# Tuning a minibinder against a phage tail assembly chaperone

The target is a phage tail assembly chaperone from Paracoccaceae, or possibly one domain of it. Its binding site spans several helices and the loops beside them.

Target sequence: MLKIIKNPTFKTSVRVFVPVDNGQTEQTFTVEFRALTRSEAASFDAVSAEGADEFLRRIVVGWEGAVDSDGDAFEYSAANLDTLIDIPFVRQALTTAYFSATSGVKAAKRGN

The starting 93-residue minibinder: MSEEEIKREIRRIVRRLLRLIRRFLRENPEIKAGYVEIDFKVSGRVYRLWVKFYYDEETGEYDFFYIVQPGIDPTETVTVYLDNGEVVELSLN

A model of the two together, with the target as the first chain:
């Protein structure tokens, strides 16, 4: 039996590779994504900065396990999402996690 | 280069990259779904392309969904993530 859910949400661990001296360190947090329909996905300007921002705002609907520089909870909000997507290594991590989760790729093969 | 010229250049490169991905998939018909990450440069700026693809049995064609964002550092290879969990590196012309 097929249950029709137009825009299901799902949670996944997002691996963020943060620049440090002589390399990167991996940090993670749990993000709740909203899966887009094909028509919604087609509505963004896929090659503009504005379209990429709109895409991220549409797919990210919550998170857990983020803290600010003082160690205080960095709670999900529209303003805090805008702060995250302005950080290049965070926006890339979010995008990769969404594409990986919605393409059927198994996460256990992450060796590259 | 103006922001509009950069955007046109990005569209041209993306169109070329999608053609190359489609050619790769035609040469490897066992691959039915997956996604690709590709880094490229325009006017000294790095961009990353994510492409999700799946084979549509009804049309006999692959459908693509993609997004482009400014990148951080160029990576050395094109990586294809298959729906069975395998990872394939591509050489694009």
């Amino acid at each position: 039996m097929l249950k029709i859910i137009k825009n299901p949400t799902f949670k996944t661990s997002v691996r963020v590779f943060v620049p440090v001296d002589n390399g990167q360190t991996e940090q993670t947090f749990t993000v709740e994504f909203r899966a887009l329909t094909r028509s919604e996905a087609a509505s963004f300007d896929a090659v503009s900065a504005e379209g990429a921002d709109e895409f991220l705002r549409r797919i990210v609907v919550g998170w857990e396990g983020a803290v600010d520089s003082d160690g205080d909870a960095f709670e999900y909000s529209a303003a805090n999402l805008d702060t995250l997507i302005d950080i290049p290594f965070v926006r890339q991590a979010l995008t990769t996690a969404y594409f990986s989760a919605t393409s059927g790729v198994k996460a256990a093969k992450r060796g590259n | 280069m103006s922001e509009e010229e950069i955007k046109r250049e990005i569209r041209r490169i993306v169109r070329r990259l999608l053609r190359l991905i489609r050619r790769f998939l035609r040469e490897n018909p066992e691959i039915k779904a997956g996604y690709v990450e590709i880094d490229f440069k325009v006017s000294g700026r790095v961009y990353r392309l994510w492409v999700k693809f799946y084979y549509d049995e009804e049309t006999g064609e692959y459908d693509f969904f993609y997004i482009v964002q400014p990148g951080i550092d160029p990576t050395e290879t094109v990586t294809v993530y298959l729906d069975n969990g395998e990872v394939v590196e591509l050489s694009l012309n």

The binder lays a β-sheet across target residues F55, T95, T96 and F99, while its first helix meets the target loop carrying D45 and V47. All structures and outcomes here are computed, so read each binding effect as a prediction rather than a measurement.

Each step makes one or two swaps in the parent sequence, meaning the best design up to that point.

## 1. D83→P

The D83→P variant is predicted to bind tighter than the starting design. In this binder loop, aspartate only grazes target G104 and V105, and proline only grazes S103 and G104. Elsewhere, binder K52 gains contact with target T102. Proline restricts the backbone, so the benefit may come from a better-defined loop. The swap joins the parent sequence.

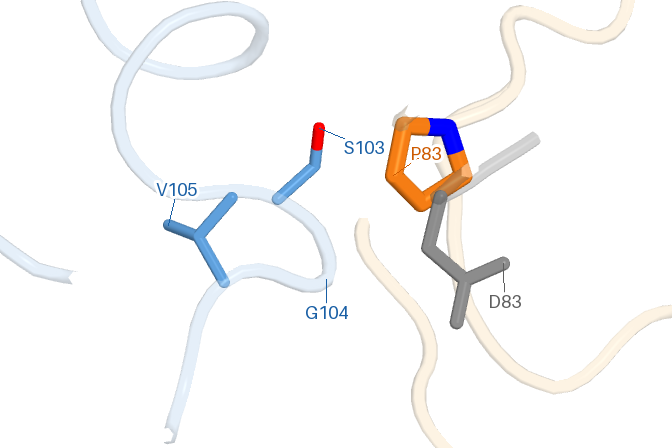
D83→P beside target S103, G104 and V105, with the old side chain in gray, the new one in orange and target residues in blue. Dashes in these pictures mark polar contacts in a single prediction; the text goes by what most predictions agree on, which may be fewer bonds.

## 2. R48→V

For predicted binding, R48→V is detrimental. Arginine and valine both make only glancing contact with target Q92 from the binder's second strand, so the contacts do not explain the loss. The parent sequence keeps R48.

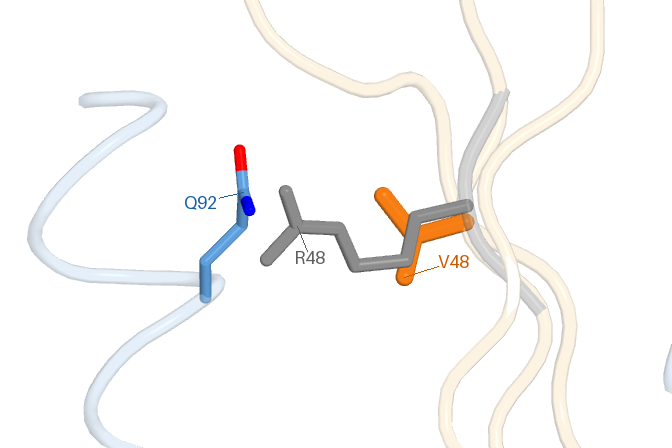
R48→V next to target Q92.

## 3. W50→N/K52→L

W50→N/K52→L is computed to be strongly unfavorable. On the second strand, binder W50 lies against target Q92, T95 and F99 and hydrogen-bonds to T96, while the smaller asparagine reaches only T95 and F99. Leucine at 52 still meets target F99 and S103 but loses lysine's packing and hydrogen bond with T102. Either change could be costly, and both are dropped.

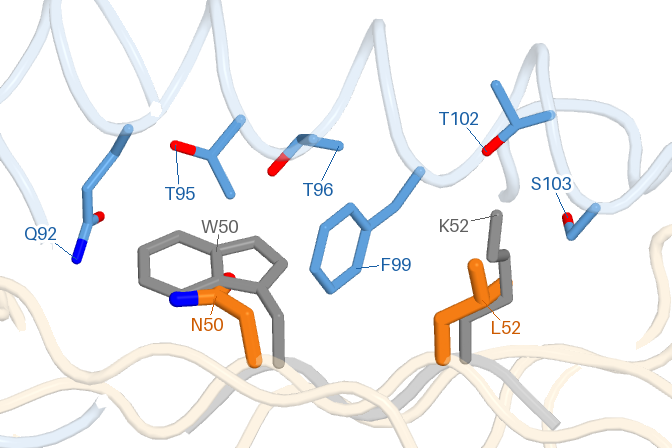
W50→N/K52→L with target Q92, T95, T96, F99, T102 and S103.

## 4. A33→L

Taken alone, the A33→L variant is expected to bind about as tightly as the parent sequence. Alanine on the first strand has no consistent target contact. Leucine reaches target S103, while binder K52 loses its hydrogen bond to target T102. The extra bulk brings no clear net gain, and A33 stays.

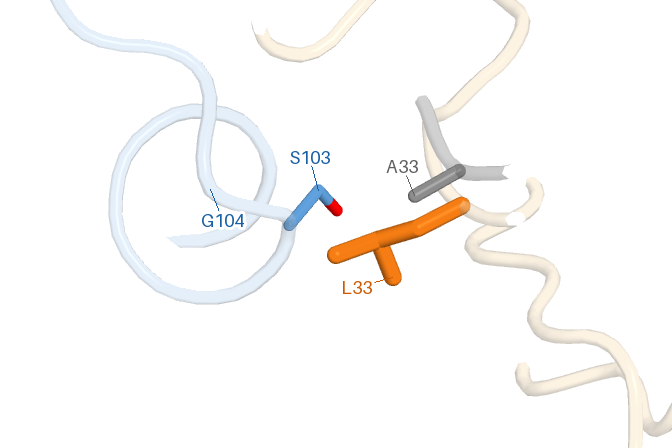
A33→L near target S103 and G104.

## 5. A33→R/V51→S

With A33→R/V51→S, the binder is predicted to hold the target far more tightly. The long arginine side chain donates a hydrogen bond to the backbone of target S103. Position 51, on the second strand, only brushes target F99 before and after. Binder Y54 gains a hydrogen bond to target R38, and binder K52 loses its bond to target T102.

The arginine's bond is a plausible explanation, but this pair cannot separate it from an effect of the serine. Both swaps join P83 in the parent sequence.

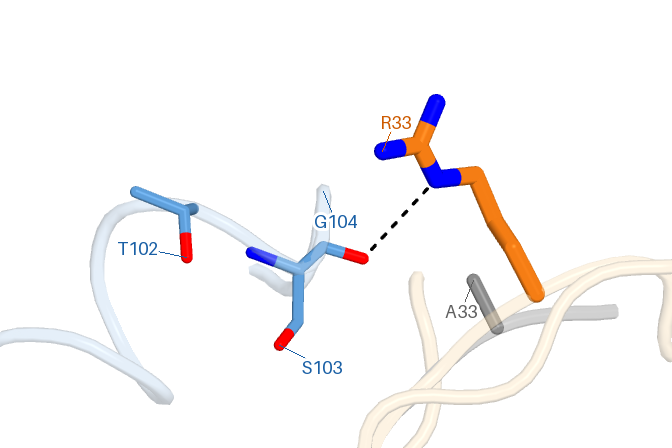
A33→R with target T102, S103 and G104.

## 6. K52→L

Against the updated parent sequence, the K52→L variant binds much more weakly in the model. Lysine lies along target F99, T102 and S103. Leucine misses T102, and binder Y35 loses contact with target V105. A long, flexible chain with a charged tip probably suits this part aromatic, part polar patch better than a branched hydrocarbon. K52 stays.

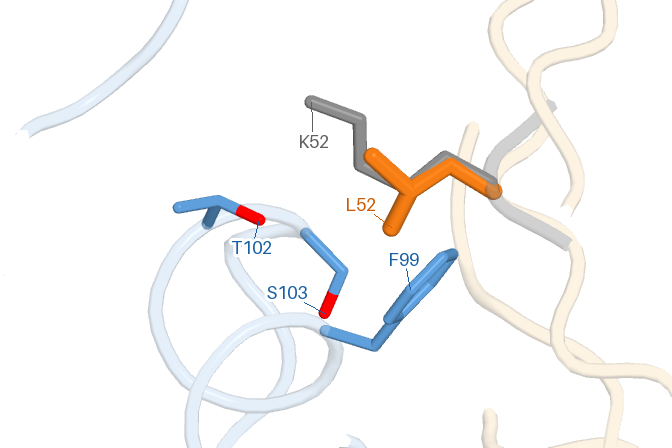
K52→L against target F99, T102 and S103.

## 7. F65→W

For binding to the target, F65→W is predicted to be detrimental. On the third strand, tryptophan keeps phenylalanine's contacts with target A41, F55 and F99 and adds a hydrogen bond to the A41 backbone. Binder K7 also gains a salt bridge to target D45. However, binder R48 and I67 lose their packing against target Q92 and A52, respectively, suggesting that the larger ring shifts the sheet. F65 is retained.

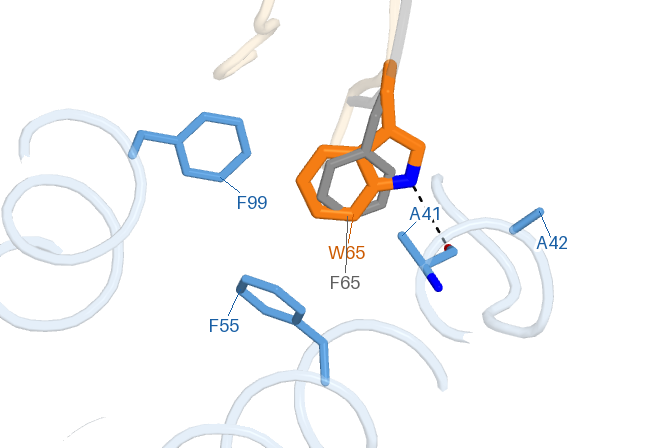
F65→W among target A41, A42, F55 and F99.

## 8. R11→M

The modeled effect of R11→M is strongly unfavorable. From the first helix, arginine rests on target V47 and forms a salt bridge with D45. Methionine preserves the V47 contact but has no charge to pair with D45. Binder K7 picks up a bridge to that aspartate, apparently without making up for the loss, and binder R48 and I67 again lose packing. The swap is discarded.

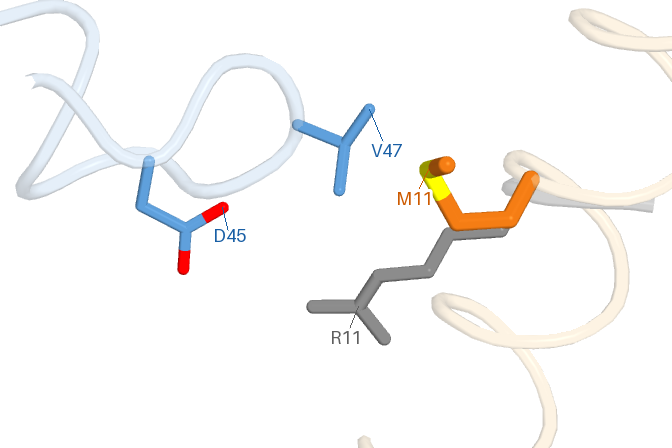
R11→M beside target D45 and V47.

## 9. G85→A

On its own, G85→A is expected to leave binding much weaker than in the parent sequence. Glycine, on the fifth strand, makes a backbone-to-backbone hydrogen bond with target K109. Alanine loses it and only skims target K106, A107 and A108. The pairing may need a backbone shape or a close approach that even a methyl group hinders. G85 stays.

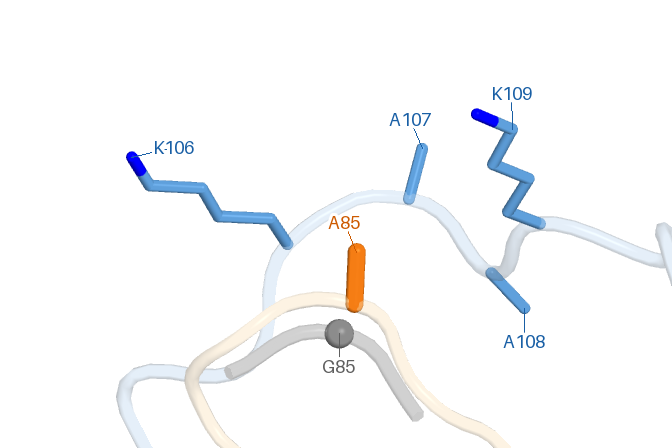
G85→A along target K106, A107, A108 and K109.

## 10. D63→E/P83→V

With D63→E/P83→V, predicted binding falls sharply. Glutamate on the third strand keeps aspartate's salt bridge to target R38, but binder Y54 loses its hydrogen bond to that arginine. In the current parent sequence, P83 makes a backbone hydrogen bond with target K106, and valine replaces this with faint contacts along target residues 103 to 106. A longer acid or a looser loop could be responsible, and neither swap is kept.

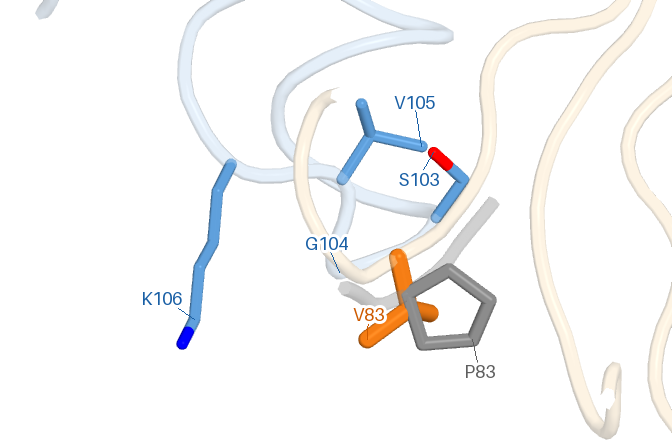
P83→V near target S103, G104, V105 and K106.

## 11. R33→Q/Y81→I

Compared with the parent sequence, the R33→Q/Y81→I variant is predicted to bind far more weakly. The shorter glutamine loses arginine's hydrogen bond to the target S103 backbone. On the fourth strand, isoleucine gives up tyrosine's light contact with target V105. A new salt bridge from binder E37 to target R110 does not appear to compensate. The cost cannot be assigned to either swap, and both are dropped.

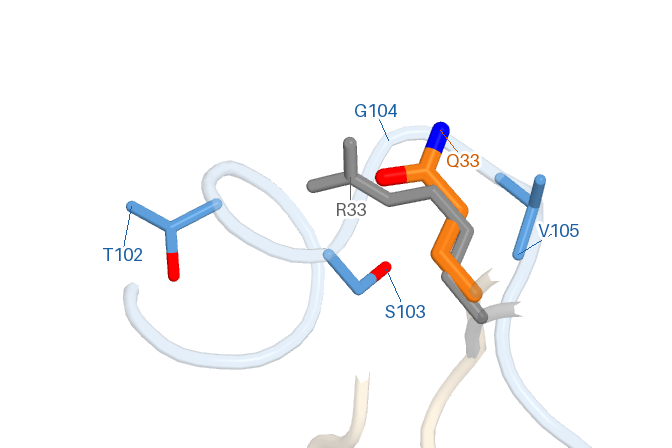
R33→Q with target T102, S103, G104 and V105.

## 12. K7→E/K52→Q

For modeled binding, K7→E/K52→Q is highly detrimental. Position 7, in the first helix, still touches target S48 but now puts a negative charge near target D45. Glutamine at 52 stays against target F99 and S103 and hydrogen-bonds to T102 and the F99 backbone. Charge repulsion, the loss of lysine at 52, or both may outweigh those new bonds. Both lysines remain in the parent sequence.

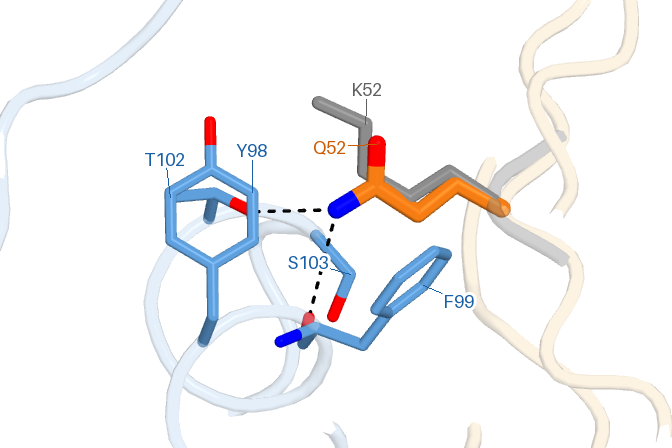
K52→Q beside target Y98, F99, T102 and S103.

## 13. K52→N/N84→E

K52→N/N84→E comes out unfavorable in the prediction. Where lysine lies along target F99, T102 and S103, the short asparagine hardly reaches F99 and S103. In the binder loop, N84 grazes target K106 and K109, and glutamate grazes only K106. Lost packing at 52 is a possible cause, though the pair does not isolate it. Neither swap carries forward.

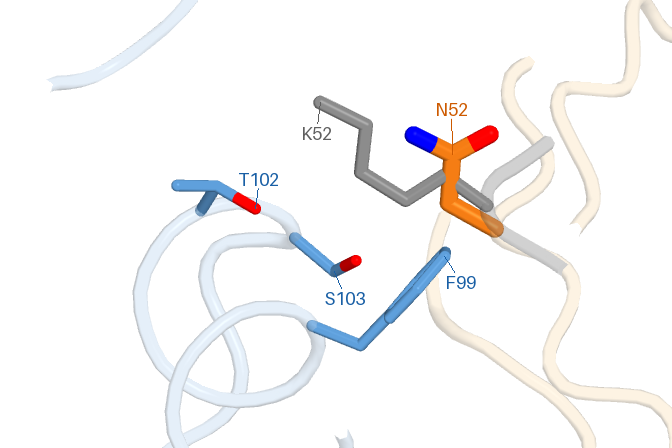
K52→N facing target F99, T102 and S103.

## 14. G34→V/F65→S

The G34→V/F65→S variant is expected to bind much less tightly than the parent sequence. The model cannot place it reliably on the target, so its contacts are unknown. Serine removes the ring that sits against target A41, F55 and F99, while valine adds bulk to the first strand near target S103 and V105. Either could upset the interface or the binder's fold. Both are discarded.

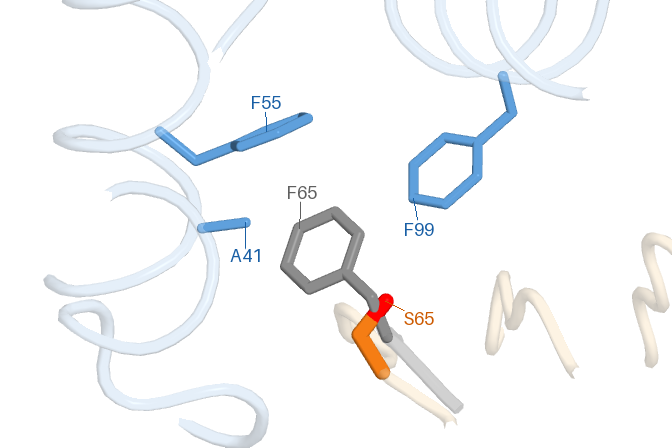
F65→S with target A41, F55 and F99, the variant overlaid on the earlier design's pose.

## 15. G85→S

With G85→S, the binder is predicted to hold the target far less tightly. Serine loses the backbone hydrogen bond to target K109 and only brushes N112. The backbone bond between binder P83 and target K106 disappears too. A small polar side chain thus fares as poorly as alanine, supporting the idea that this position needs glycine's compactness or flexibility. G85 stays.

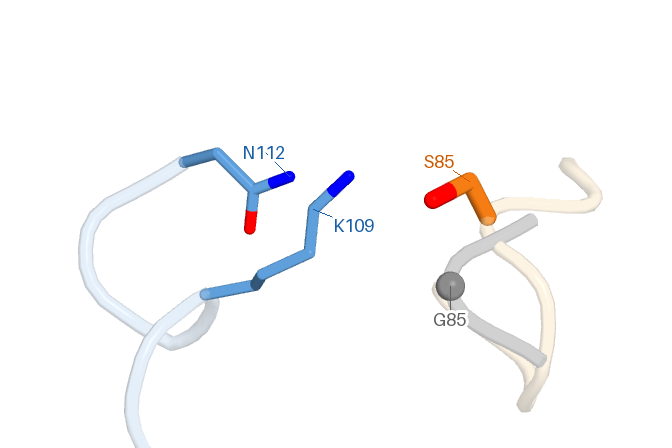
G85→S near target K109 and N112, the old binder overlaid on the new pose.

## 16. R33→L/D63→S

Relative to the parent sequence, the R33→L/D63→S variant binds much more weakly in the model. Leucine touches target G104 but cannot make arginine's hydrogen bond to the S103 backbone. Serine at 63 loses the salt bridge to target R38 and finds no steady partner. Each swap removes a polar anchor, so both may contribute. Neither is kept.

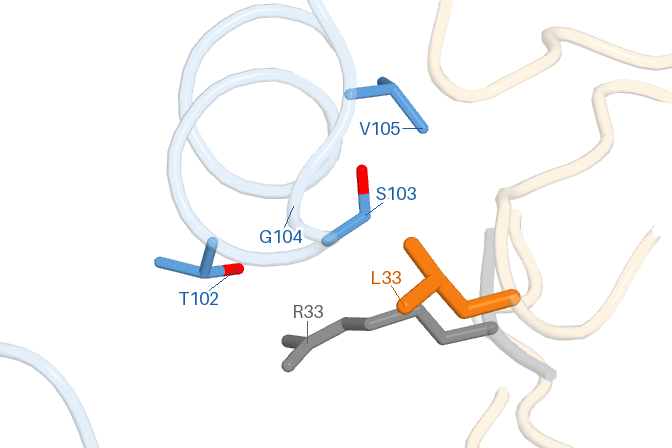
R33→L beside target T102, S103, G104 and V105.

## 17. R33→Q/R48→S

For predicted binding, R33→Q/R48→S is severely detrimental. Glutamine rests against target S103 without arginine's hydrogen bond, and serine at binder position 48 loses the contact with target Q92. Binder W50 also loses its hydrogen bond to target T96, and binder I67 and Q69 slip off target A52. Shortening both arginines seems to loosen the wider interface. The parent sequence is unchanged.

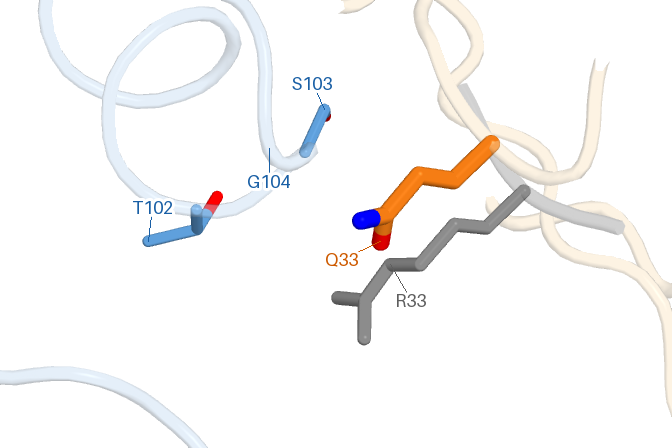
R33→Q next to target T102, S103 and G104.

## 18. N84→E

N84→E is computed to be strongly unfavorable. Asparagine only skims target K106 and K109, whereas glutamate forms a salt bridge with K106. Binder K52 and I67 also gain contacts, although binder R48 loses its packing against target Q92. These changes do not readily explain so large a drop. The loss was smaller when K52→N accompanied this swap in step 13, which suggests that the effects do not simply add. N84 stays.

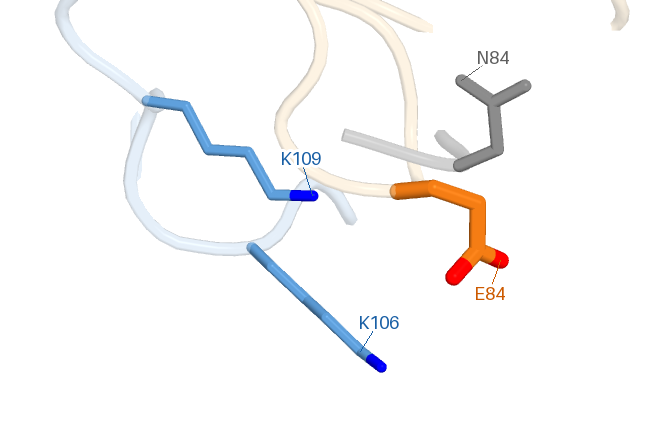
N84→E with target K106 and K109.

## What this target wants from a binder

The best design is the one from step 5. It carries A33→R/V51→S/D83→P and is predicted to bind far better than the starting design.

Final sequence: MSEEEIKREIRRIVRRLLRLIRRFLRENPEIKRGYVEIDFKVSGRVYRLWSKFYYDEETGEYDFFYIVQPGIDPTETVTVYLPNGEVVELSLN

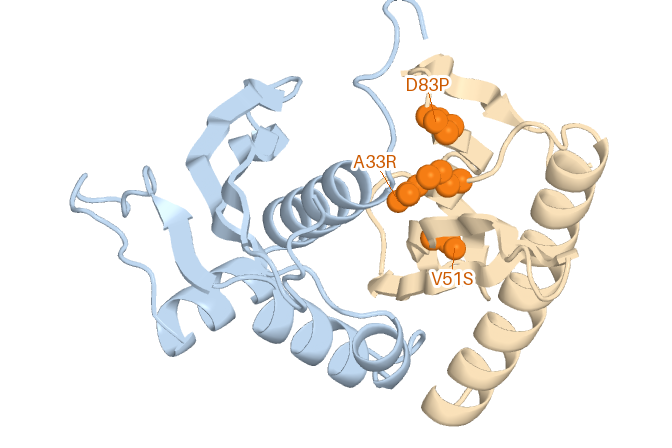
The final complex, with the target in pale blue, the binder in pale orange and the side chains changed from the start as orange spheres.

The predictions favor an aromatic and hydrophobic center. Binder Y35, W50, F65 and I67 gather around target F99, with F65 and I67 also covering target F55. Phenylalanine is preferred to the larger tryptophan at 65, and the paired swaps that shrink W50 or F65 fare very poorly. Beside this center, lysine is favored at binder position 52, and arginine over valine at 48.

Around the edge, the favored design has well-placed polar anchors. Binder R11 pairs with target D45, binder D63 and Y54 hold target R38, and binder R33 reaches the target S103 backbone, though its gain is seen only together with S51. Along the target loop from K106 to K109, backbone shape appears to matter, with proline favored at binder position 83, asparagine at 84 and glycine at 85.

The predictions argue against shortening the long basic side chains, adding a side chain at 85 or placing glutamate at 84, and probably against an acid near target D45. They also favor judging the interface as a whole, since several variants gain a hydrogen bond or salt bridge and are still expected to bind more weakly.